Nanobody design against a DUF3024 protein

A tryptophan, one residue from the end of the chain, marks the binding site on this DUF3024 domain-containing protein from the Patescibacteria group. All structures and outcomes here are computed, so the effects are plausible predictions that no measurement has verified.

Target: MDNKEQEKVINQIEKFFEVPERVADKIKIIAEKVRGGYVLIETRPRWDGSAGPWTKHPIAKIVFHNPLQEWRVYWMRASGKWWFYGQYKTFNKVLKIIDEDKDGCFWG

Starting nanobody: EVQLVESGGGLVQAGGSLRLSCAASGSIYNYRELGWYRQAPGKQRVVVASIYRGGIISYSNSVKGRFTISRDNAKNTVYLQMNSLKPEDTAVYYCWLRRSPTTDYWGQGTQVTVSS

The predicted pose of the binder on its target:
Amino acid sequence: MDNKEQEKVINQIEKFFEVPERVADKIKIIAEKVRGGYVLIETRPRWDGSAGPWTKHPIAKIVFHNPLQEWRVYWMRASGKWWFYGQYKTFNKVLKIIDEDKDGCFWG
Amino acid sequence: EVQLVESGGGLVQAGGSLRLSCAASGSIYNYRELGWYRQAPGKQRVVVASIYRGGIISYSNSVKGRFTISRDNAKNTVYLQMNSLKPEDTAVYYCWLRRSPTTDYWGQGTQVTVSS
């Protein structure tokens, strides 16, 4: 996947999870490219109010599995390790699964 | 599909308090945002208080310090504690849940009337 396609995917993720203006000074959702996929990251201002980069908390990792032509989703457990969540045929389904968070794995 | 039923509205004198409740027919913990809107006579419906996913609370400037939003996920209920009520708070108050940028669910509304 080339750099322009990666930018499109990052923009799609960030648009899908765009926060309302009323909370935009408190939380922002970004995506970063990793090997084979993307990591969804929750960012917040520093706890003490200091200037500088916002804190980053990984929420989900999304990896495309070429042999099976499917998207694989992982979530971050308290151990700091990625745990397999599920596999899906389409990217839009991945975004909806993460957003709905039926099992309480991704958000908060 | 979720159904929302508000209660706790009524007539109250200025300076008084009311507590609104919103009972949901299903789980509320998975929504992007939840909270309360109000619509005064002849005005557009506007946000009053909300809880965004991750526990981020927002209040309109007109109610900060007077209103408190909370929720009880075990009871699938959202609350709005309204203190120091003013005649300007007179409105129909709506419980609201947001699933996605294009999918919202609304209650039927409960009238709050604050007399001077």

Numbering is sequential along each chain, with no antibody scheme. Substitutions are always in the nanobody, and each candidate is compared with the baseline, the leading design at that point.

1. R32Q/R53K gives a large predicted loss. In the baseline, R32 in CDR1 and R53 in CDR2 both form salt bridges with the target's D99. R32 also hydrogen-bonds to the backbone of target F16, while R53 bonds to the D99 backbone and rests against target W107. Glutamine drops one charge and lysine offers fewer hydrogen-bond donors, which may explain why no reliable binding mode emerges.

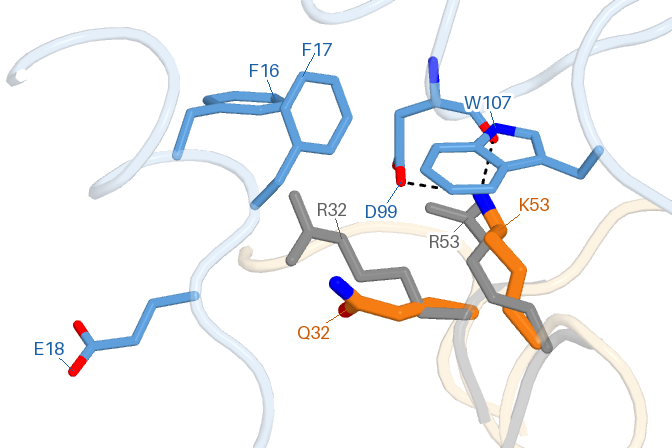
R32Q/R53K near target F16, D99 and W107, with old side chains gray, new ones orange and target residues blue. The close-ups each come from a single predicted structure, whose polar contacts are dashed; some don't hold up in repeat predictions, and the text doesn't count them.

2. N30V/Y52F ranks worse. In CDR1, N30 lies against the target's D101, whereas valine only grazes the charged stretch from D99 to K102. In CDR2, phenylalanine keeps tyrosine's contacts with target V19, P20 and V23 and adds I27. A nonpolar residue at 30 may suit its surroundings poorly, but the lost hydroxyl at 52 could also matter.

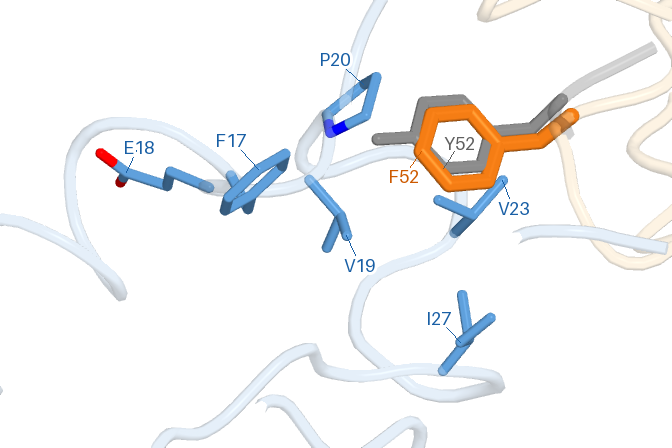
Y52F beside target V19, P20, V23 and I27.

3. With Y52A/R53F, predicted affinity is much lower, and the model cannot place the nanobody reliably. Alanine is too small to cover the target's V19, P20 and V23 as tyrosine does, and phenylalanine cannot pair with its D99.

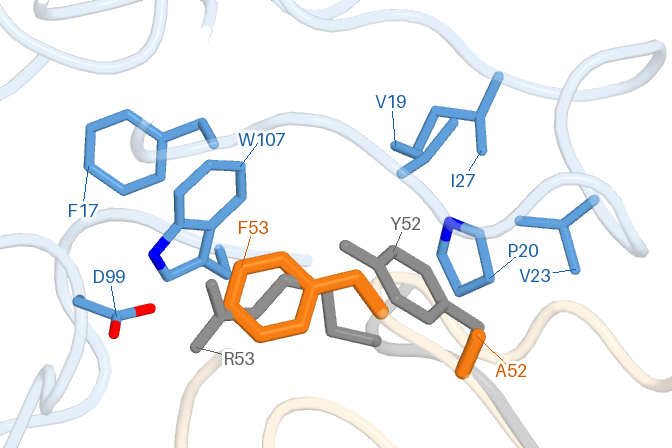
Y52A/R53F overlaid on the baseline pose, near target V19, P20, V23, D99 and W107.

4. E33A/R53I is far inferior by the score. The baseline has salt bridges from E33 in CDR1 to target R22 and from R53 to target D99. Neither replacement is charged, a likely reason that the docking becomes uncertain.

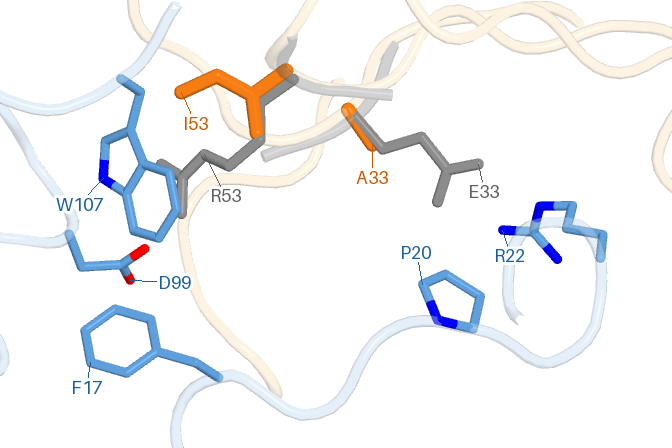
E33A/R53I overlaid on the baseline pose, near target R22, D99 and W107.

5. E33Y/Y52R is predicted to destabilize the complex greatly, leaving no dependable pose. It removes the acidic partner of the target's R22 and puts a positive charge where tyrosine covers a hydrophobic patch. Either change could be responsible.

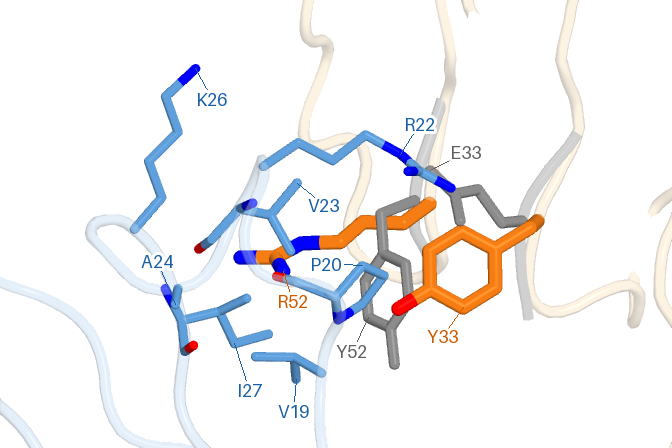
E33Y/Y52R overlaid on the baseline pose, near target V19, P20, R22 and V23.

6. R53Y/G54E/I56Y ranks far worse. In this CDR2 stretch, R53 pairs with target D99, the G54 backbone bonds to target R44, and I56 nestles against target V23, K26 and I27. Lost charge pairing and added bulk are both possible causes, but the modelled arrangement is too uncertain to separate them.

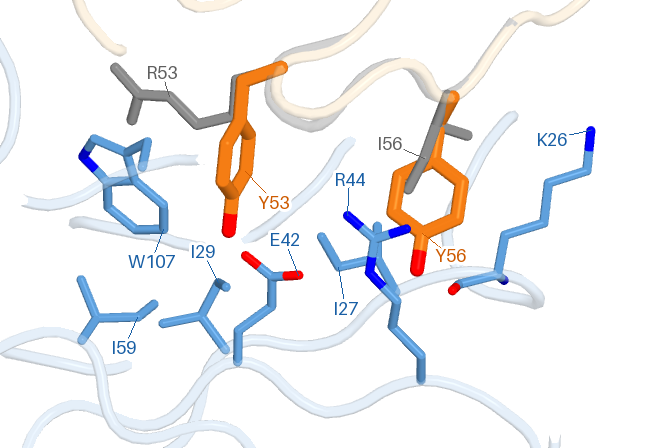
R53Y/I56Y overlaid on the baseline pose, near target K26, I27, R44 and W107.

7. S50T/I56V brings a predicted gain and becomes the baseline. At CDR2 position 50, threonine only brushes the target's R22, as serine does. Valine keeps isoleucine's contacts with target V23, K26 and I27. These unchanged contacts do not explain the gain.

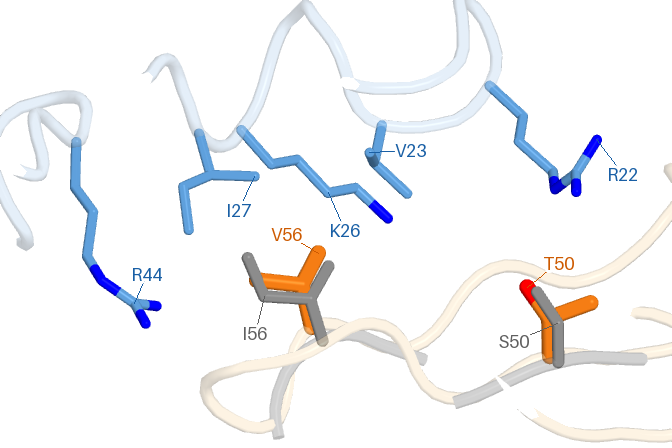
S50T/I56V beside target R22, V23, K26 and I27.

8. Predicted affinity is higher with E33D/T50S/P101A, and all three are carried forward. The shorter D33 keeps the salt bridge to target R22, the restored S50 now hydrogen-bonds to that arginine, and the nanobody's S58 bonds to its backbone. The nanobody's R98 no longer holds a like charge nearby, though its Y29 loses contact with target G104. In CDR3, P101 only skims target F16, while alanine settles against it and makes a backbone hydrogen bond to target D99. Alanine has the backbone NH that proline lacks, but the gain could arise at either site.

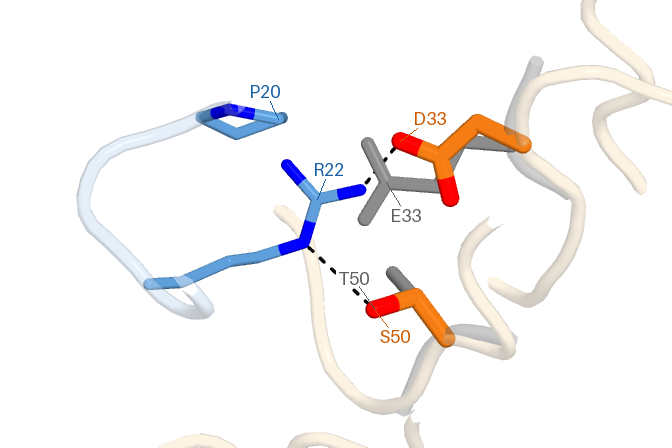
E33D/T50S beside target P20 and R22.

9. G54L/R99P is superior by the score and forms the new baseline. Leucine preserves glycine's backbone bond to the target's R44 and adds contacts with its I27, E42 and W107. In CDR3, the nanobody's R99 has only marginal contact with target D99, E100 and K102, and proline merely grazes D99. Leucine filling unused space is the likelier explanation, although proline may help by stiffening the loop.

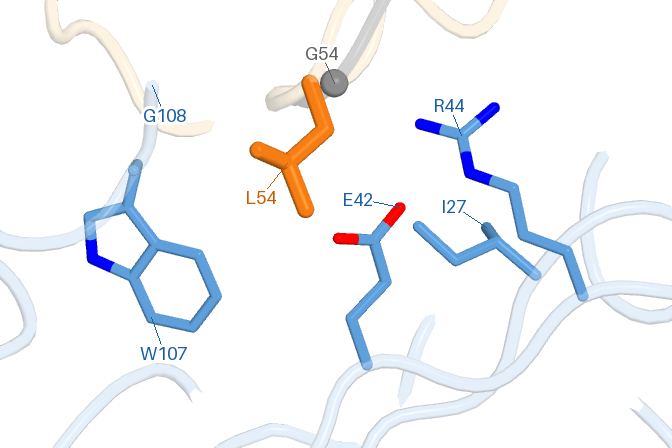
G54L among target I27, E42, R44 and W107.

10. Y52F/R53N/S100T produces a large predicted loss. Asparagine touches target I27 but gives up arginine's contacts with D99 and W107. The nanobody's R32 also loses its bond to target F16, and L54 leaves target I27 and E42. F52 retains the hydrophobic patch and adds I27, while T100 in CDR3 stays as peripheral as serine, so position 53 is the main suspect.

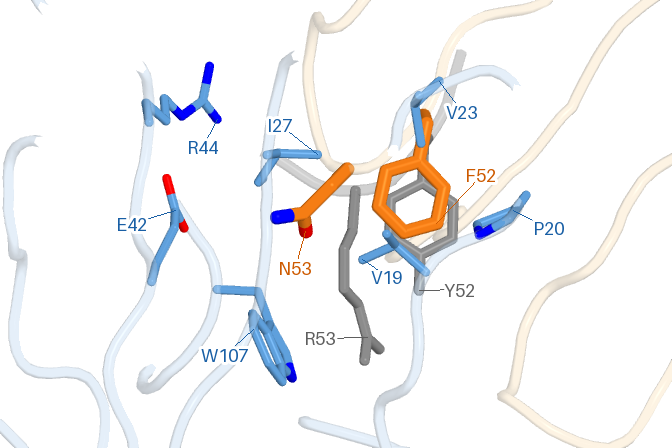
Y52F/R53N near target V19, P20, V23, I27 and W107.

11. For R53I/I57E, predicted affinity is far lower. Isoleucine at 53 lies against target I27 and W107 but makes neither of arginine's bonds to D99, and the nanobody's R32 again loses its bond to target F16. CDR2 position 57 keeps its backbone bond to target K26. Hydrophobic contact at 53 appears unable to replace the charge pair.

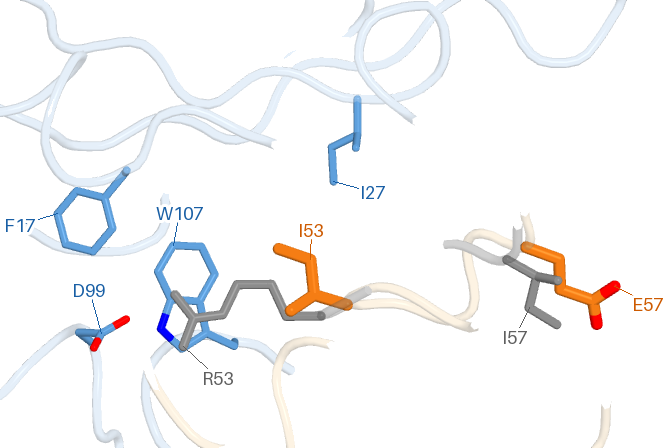
R53I/I57E, with target F17, I27, D99 and W107.

12. L54E/A101V ranks worse. Glutamate keeps the backbone bond to target R44 but loses leucine's contacts with I27, E42 and W107, and its charge may be unwelcome near E42. Valine retains alanine's interactions and also presses against target D99. The nanobody's R53 loses both bonds to D99, while R32 shifts its hydrogen bond from the F16 backbone to that of D99. New contacts from R32 to target W107 and Y52 to target I27 apparently do not compensate.

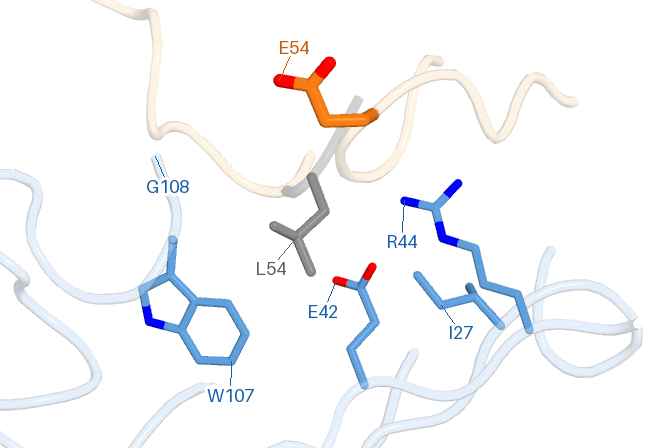
L54E among target I27, E42, R44 and W107.

13. R53I/S100M is predicted to destabilize the complex severely, and no trustworthy pose results. The nanobody's S100 sits only at the fringe of target D99 and E100, so removing the R53 salt bridge is the more probable cause.

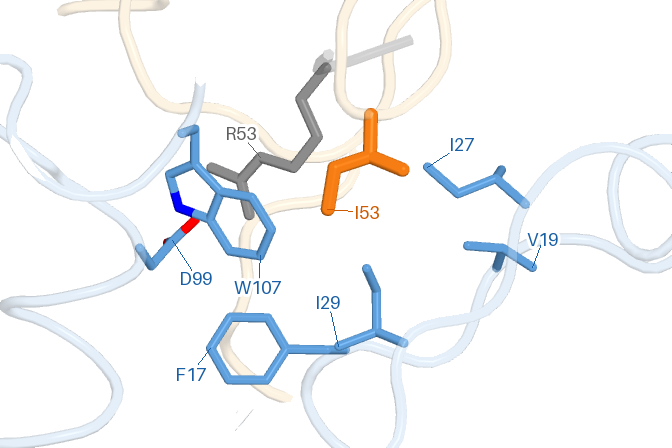
R53I near target I27, D99 and W107.

14. D33E/Y52R/A101S is far inferior by the score, with the docking unresolved. Glutamate pairs with target R22 in earlier baselines, and serine could in principle keep alanine's backbone bond to target D99. Suspicion falls on R52, which again offers a charge to the target's nonpolar V19, P20 and V23.

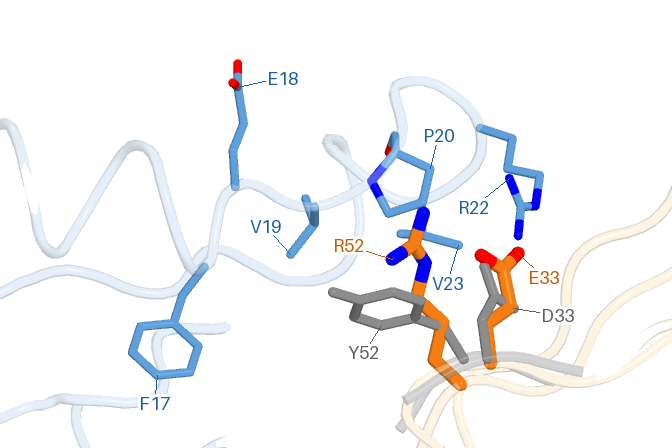
D33E/Y52R overlaid on the baseline pose, near target V19, P20, R22 and V23.

15. Y52W/V56A/S58Y gives a predicted loss. Tryptophan extends tyrosine's coverage to target I27 and I29, but alanine keeps only V23 of valine's three partners. At CDR2 position 58, tyrosine still touches target R22 but lacks serine's bond to its backbone. The losses may outweigh the broader aromatic contact.

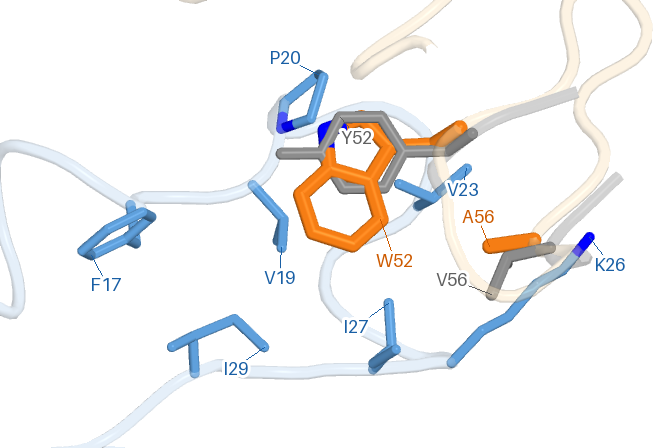
Y52W/V56A near target V19, P20, V23, K26, I27 and I29.

16. S50R/R53Q ranks far worse and yields no credible binding mode. A large cation replaces the serine that hydrogen-bonds to target R22, inviting repulsion, and neutral glutamine cannot form the salt bridge to target D99.

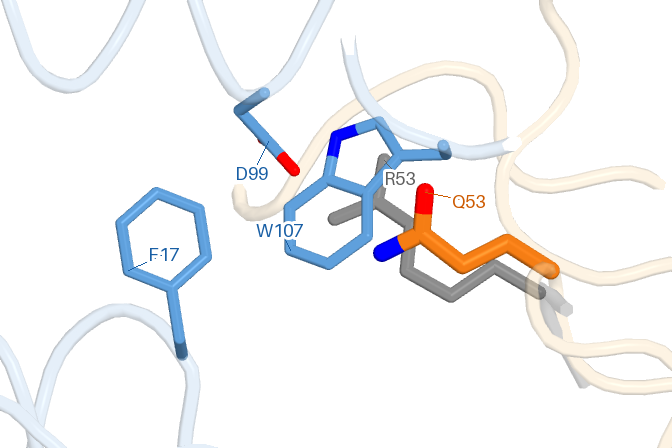
R53Q overlaid on the baseline pose, near target F17, D99 and W107.

Candidate 9 is the best overall. It carries E33D/G54L/I56V/R99P/P101A, ranks far better than the start and has a confidently modelled interface.

Final nanobody: EVQLVESGGGLVQAGGSLRLSCAASGSIYNYRDLGWYRQAPGKQRVVVASIYRLGVISYSNSVKGRFTISRDNAKNTVYLQMNSLKPEDTAVYYCWLRPSATTDYWGQGTQVTVSS

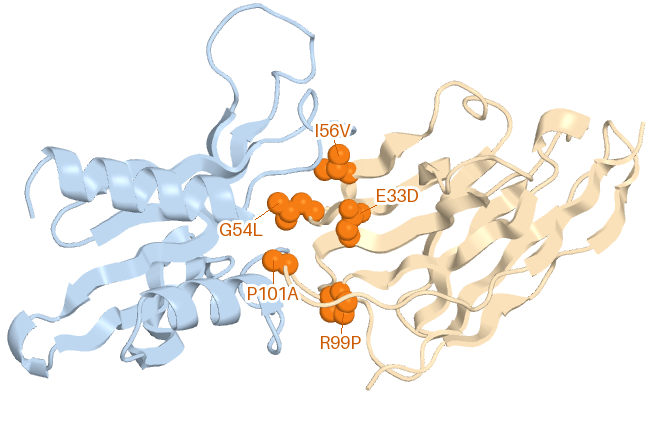
The final complex, with the target pale blue, the nanobody pale orange and side chains that differ from the start as orange spheres.

The predictions favor a binder that answers two charges on this target. Its D99 takes arginines at nanobody positions 32 and 53, the latter also resting on target W107. Every candidate replacing R53 ranks far worse, even with lysine, although none changes it alone. The target's R22 suits an acid at 33 and small hydrogen-bonding serines at 50 and 58, with framework V47 alongside.

Nonpolar side chains carry much of the remaining interface: tyrosine at 52 over target V19, P20 and V23, leucine at 54 against I27 and W107, valine at 56 against V23, K26 and I27, and alanine at 101 against F16. The backbone at 54, 57 and 101 bonds to target R44, K26 and D99 respectively, and a polar asparagine at 30 bonds to the backbone of target D101. With the caution that substitutions are only tested in combination, the predictions disfavor replacing R53, putting arginine at 50 or 52 or glutamate at 54, and shrinking 52 or 56 to alanine.